Client: How can a minibinder grip a site that mixes greasy and polar helix faces with charged loops? The target is the SpoOB alpha-helical domain-containing protein from Oceanobacillus, possibly just one domain of it.

Target sequence: MEESEVVRLLQHYRHDLMNRLQLVHGYLSMGKIDKVEEKMDELFSHFNEERKLIGLEAPKFILWLIQFNNNHKNLQISYTIHIENQSLSDIDELLLSKCQKVIDYCEKIIDPLEIYNGNLILNEKESGKQIEVIFNIKGHFNEVHTFTINEENSKSNIKVLSDTKGIECRFQVPRN

Starting binder: VVRVRPRASRAARERPRRPARLFVYDDDGELRHVVEIELPDGLGRFEVELDGESYSFDYPVEYLD

Consultant: It has to cover nonpolar surface while finding partners for any polar groups it takes out of water. Every structure and binding outcome here is computed rather than measured.

Client: Should I prioritize E62->D when choosing which binders to make?

Consultant: No, predicted binding falls sharply. The binder's E62, in strand 6, rests against target M30, and the variant has no reliable pose. Aspartate keeps the charge but is shorter, so reach may matter in this starting sequence.

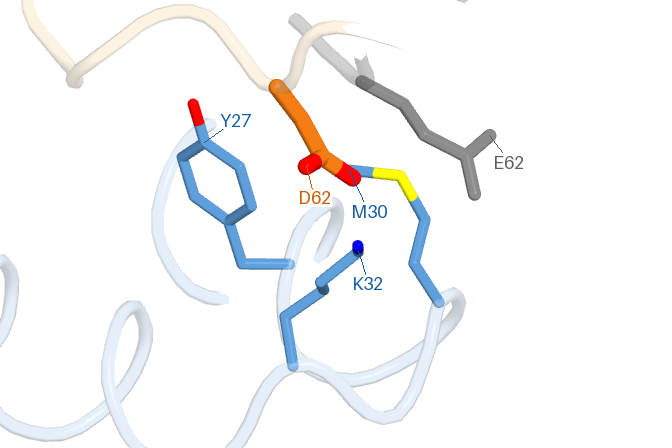
E62->D overlaid on the earlier pose near target Y27, M30 and K32, with the old side chain gray, the new one orange and target residues blue. Each close-up shows one of several predicted models, with close polar atoms joined by dashes; the discussion ignores those that don't recur across predictions.

Client: Does R7->L with P60->W lose or gain affinity relative to the running best?

Consultant: It loses a great deal of predicted affinity. In the binder's loops, R7 hydrogen-bonds to the backbone of target K73, and P60 nestles against target L23, G26 and Y27. The variant cannot be placed with confidence. Leucine's side chain cannot make that bond and tryptophan may crowd the helix, but their effects are not separated.

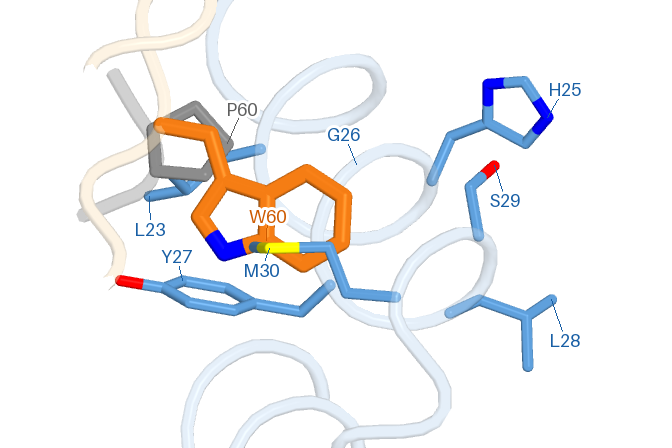
P60->W overlaid on the earlier pose near target L23, G26 and Y27.

Client: I'm thinking about R13->Y. Worth it?

Consultant: Probably not; binding is predicted to fall. R13, in binder helix 1, only grazes target L113, which hardly explains why the tyrosine variant lacks a dependable pose.

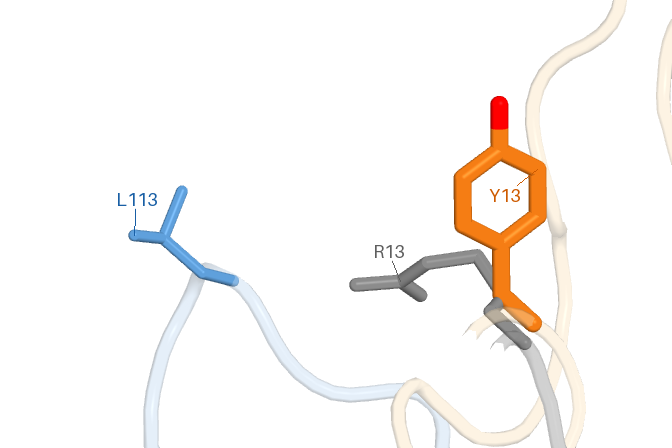
R13->Y overlaid on the earlier pose near target L113.

Client: Does R7->H with F57->N weaken or strengthen the grip?

Consultant: Neither, the modelled grip is essentially unchanged, although the binder sits differently. R7's bond to target K73 goes, as does the packing of F57, in strand 5, against target H15 and N19. Neither replacement keeps a consistent contact, and the start remains the running best.

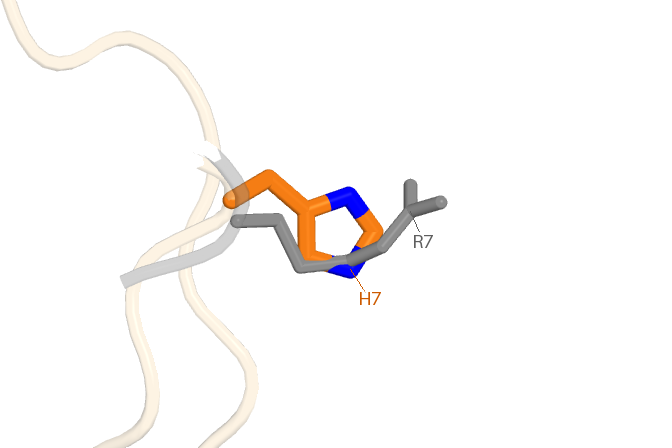
R7->H with the old binder overlaid on the new pose and no target residue near enough to draw.

Client: Summarise the binding consequence of A8->I.

Consultant: Reduced binding is predicted. The binder's loop residue A8 just brushes target I115, and with isoleucine the placement becomes uncertain. So faint a contact offers no clear cause.

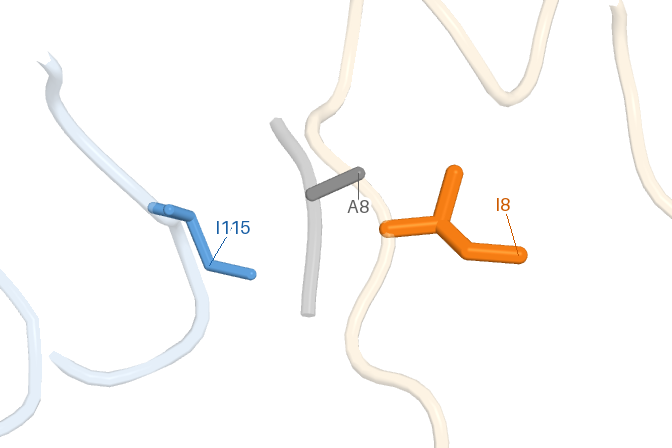
A8->I beside target I115.

Client: Is the F57->P variant a weaker or stronger partner?

Consultant: Weaker, by prediction. F57 lies against target H15 and N19, whereas the variant has no convincing pose. Proline lacks a backbone NH and restricts the chain, so it may disturb strand 5.

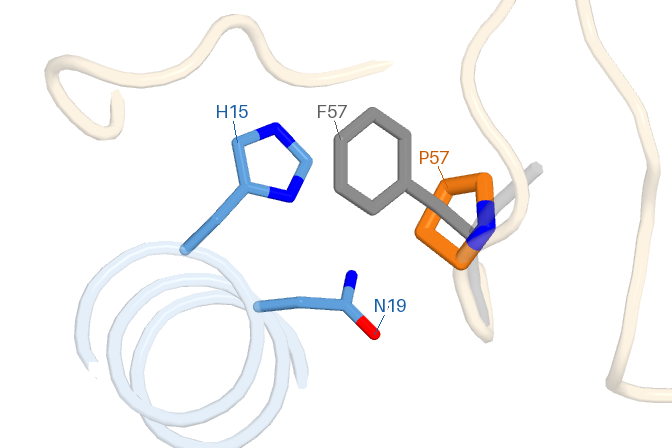
F57->P beside target H15 and N19.

Client: Should I prioritize R10->H?

Consultant: No, computed binding falls. R10, in binder helix 1, makes a backbone hydrogen bond with target E114, and the variant's position is unresolved. Histidine could in principle keep a backbone bond, so that contact alone does not explain the loss.

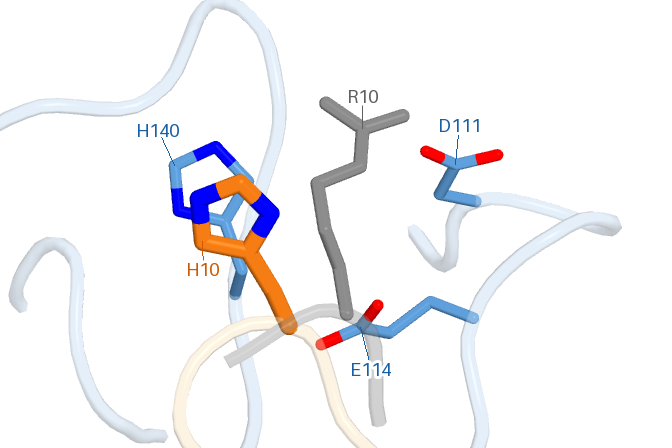
R10->H beside target D111, E114 and H140.

Client: Does F57->N alone lose or gain affinity?

Consultant: It gains predicted affinity and becomes the running best. N57 still sits against target N19 but gives up the ring's contact with H15. An amide may suit this polar patch better than a phenyl ring. Comparison with the earlier pairing suggests that R7->H cancels the benefit.

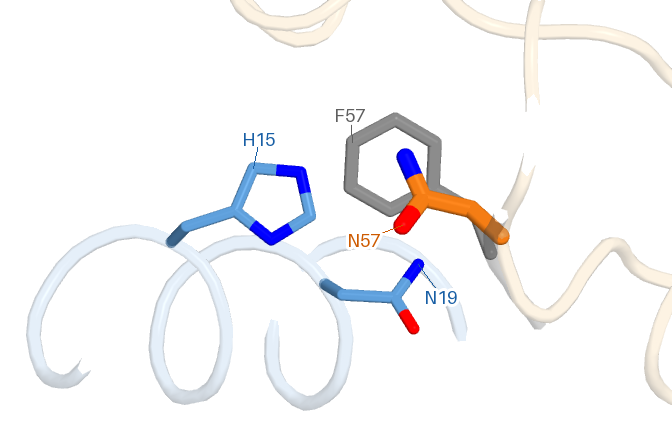
F57->N beside target H15 and N19.

Client: With N57 carried forward, is R13->V plus V61->F worth it?

Consultant: Probably not; weaker binding is expected. In the running best, R13 forms a salt bridge with target E114, while valine holds no lasting contact. In strand 6, V61's backbone hydrogen bond to target Y27 gives way to phenylalanine skimming Y27 and M30. Either loss could outweigh a new backbone bond from binder D26 to target Q22.

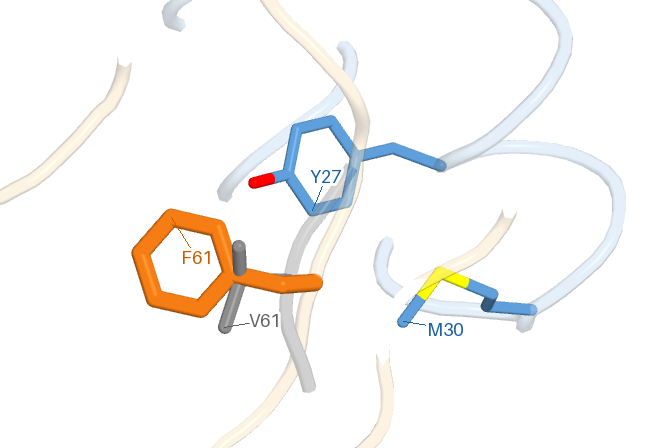
V61->F beside target Y27 and M30.

Client: Does Y59->F with E62->W loosen or tighten the grip?

Consultant: It greatly loosens the modelled grip, leaving no trustworthy pose. The binder's loop residue Y59 scarcely meets target L23, but E62 in the running best lies against target M30 and K32 and forms a salt bridge with the lysine. Losing that charge is a plausible cause, though this trial does not isolate it.

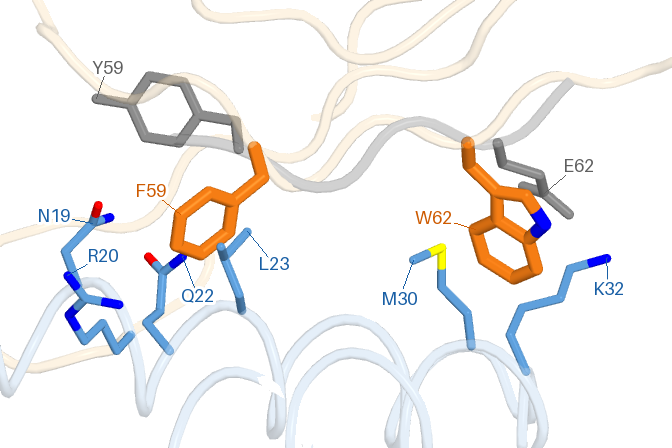
Y59->F and E62->W overlaid on the earlier pose near target N19, L23, M30 and K32.

Client: What is the binding consequence of S9->E?

Consultant: Greatly reduced binding is predicted. S9, in a binder loop, lightly touches target E114 and I115, and the variant finds no settled placement. The added carboxylate may be repelled by E114.

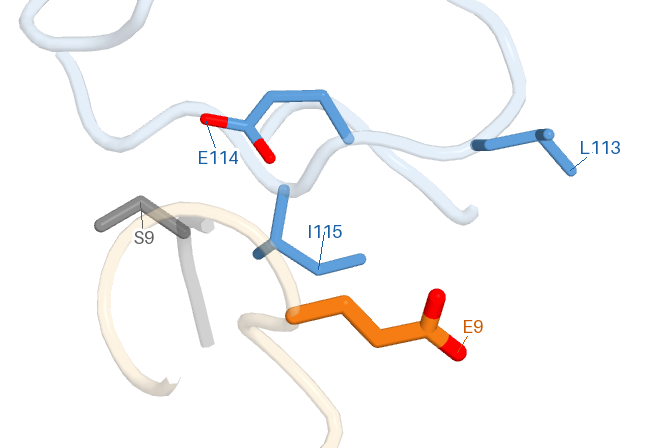
S9->E overlaid on the earlier pose near target L113, E114 and I115.

Client: Does A11->K with E62->W make a weaker or stronger partner?

Consultant: Much weaker, the prediction suggests, with no credible pose. A11, in binder helix 1, only brushes target E114, while replacing E62 again removes the charge that pairs with target K32. Both tryptophan variants fare badly, which casts suspicion on that mutation, but each carries a second change.

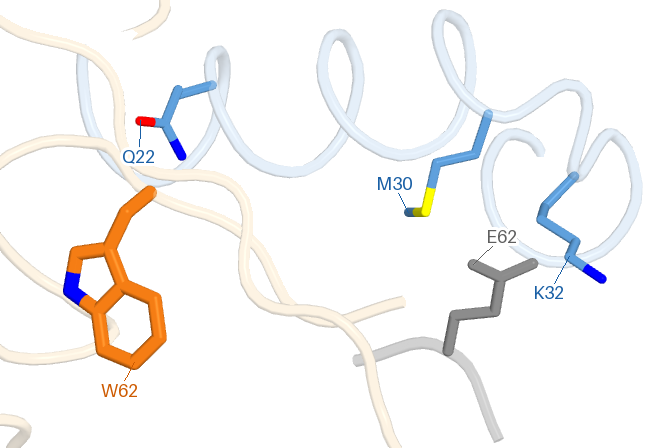
E62->W overlaid on the earlier pose near target Q22, M30 and K32.

Client: Should A8->F with N57->L be a priority?

Consultant: No, predicted binding falls. L57 meets target N19 as asparagine does, and F8 grazes target L113 and E114 as well as I115. Nearby, binder R7 moves its hydrogen bond from the backbone of target K73 to that of P112. Binder R10 trades a salt bridge with target D111 for hydrogen bonding and packing with H140. Either this rearrangement or the missing amide could be responsible.

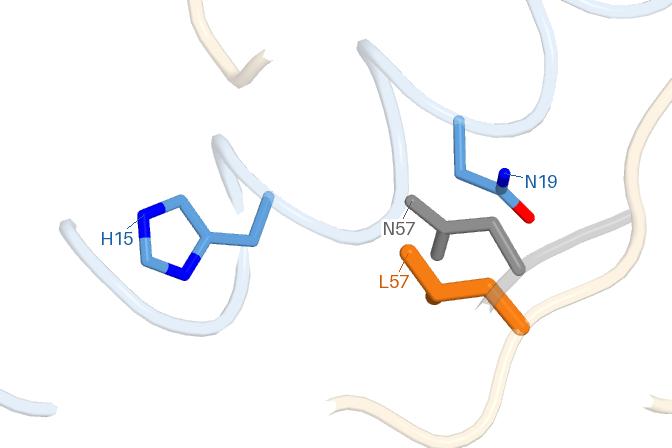
N57->L beside target H15 and N19.

Client: Does D27->E lose or gain affinity?

Consultant: Neither gain nor loss is predicted, so D27 stays. Both acids make only glancing contact with target H15 from a binder loop, and the extra length seems to add nothing.

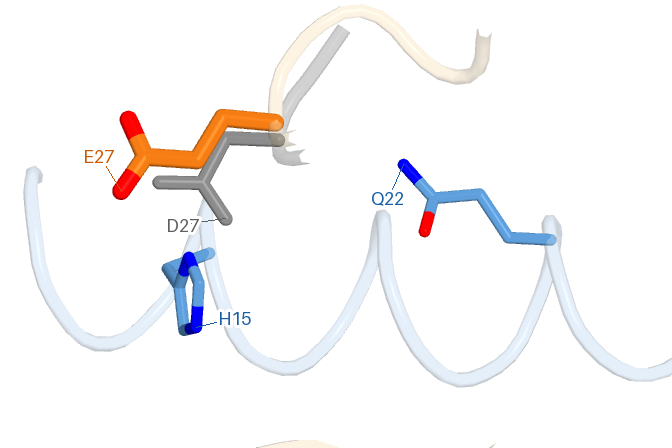
D27->E beside target H15 and Q22.

Client: What about N57->Q with E62->D? Worth it?

Consultant: Probably, yes. A gain is predicted, and both mutations enter the running best. Q57 stays against target N19 and adds a hydrogen bond to H15, while binder D26 gains a backbone bond to target Q22. D62 preserves the packing with target M30 and K32 and the salt bridge. The longer amide may supply the gain, but the trial cannot assign credit. E62->D, so costly in the starting sequence, is tolerated in this company.

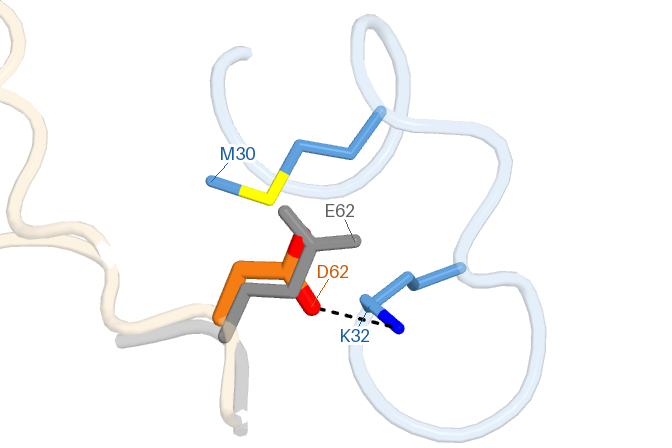
E62->D beside target M30 and K32.

Client: Does Y25->Q with D62->V weaken or strengthen the grip?

Consultant: It severely weakens the computed grip, and no reliable pose emerges. Y25, in binder strand 2, covers target Q22 and G26, while D62 meets target M30 and pairs with K32. The mutations remove a broad ring and a complementary charge together, so either or both may matter.

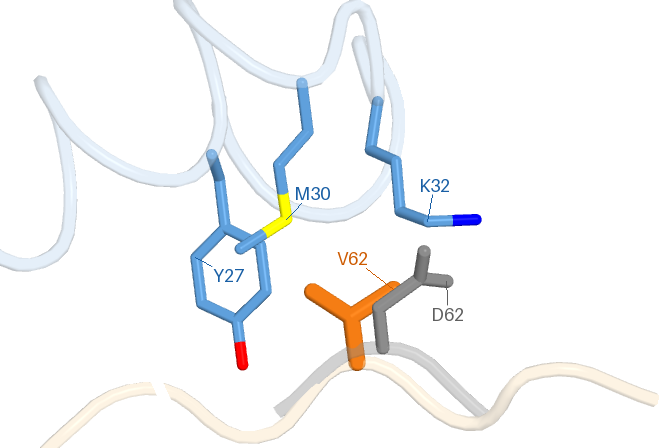
D62->V overlaid on the earlier pose near target Y27, M30 and K32.

Client: Summarise the consequence of A8->I on this running best.

Consultant: Enhanced binding is predicted, and the mutation is kept. Like alanine, I8 only grazes target I115. Elsewhere, binder R10 gains packing with target H140 and binder R45 with target Q76, while R7 loses its bond to target K73. The benefit may therefore be indirect. Since the same mutation harms the starting design, it appears to depend on the surrounding sequence.

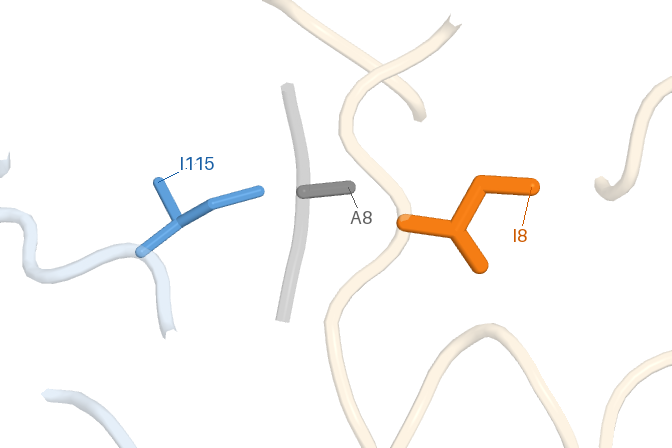
A8->I beside target I115, with the old binder overlaid on the new pose.

Client: Which design is best overall?

Consultant: The one carrying A8->I, F57->Q and E62->D relative to the start. Its predicted binding is far better, and its interface is modelled with confidence.

Final binder: VVRVRPRISRAARERPRRPARLFVYDDDGELRHVVEIELPDGLGRFEVELDGESYSQDYPVDYLD

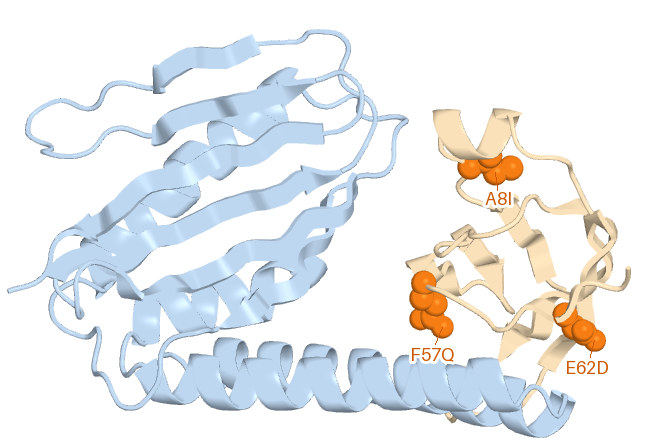
The whole final complex, with the target pale blue, the binder pale orange and side chains that differ from the start as orange spheres.

Client: So what does this target want from a binder?

Consultant: Along the target's helices, the predictions favor an amide at binder position 57, facing target H15 and N19, and an acid at 62, beside target M30 and K32. Binder F23, Y25 and P60 cover the surface from target Q22 to M30, while binder D26, D27, D58 and V61 supply backbone hydrogen bonds. Most of these supporting residues are not varied alone.

At the target's loops, the predictions favor keeping the binder's arginines. In the final design, R7 bonds to target N74 and E114, and R10 pairs with target D111; both variants replacing R13 fare worse. Isoleucine at 8 helps with Q57 and D62 present.

They argue against glutamate at binder position 9, proline at 57 and, less certainly because the mutations come in pairs, aromatic rings at 60 or 61 and uncharged residues at 62. They also favor judging each mutation in the sequence that will carry it.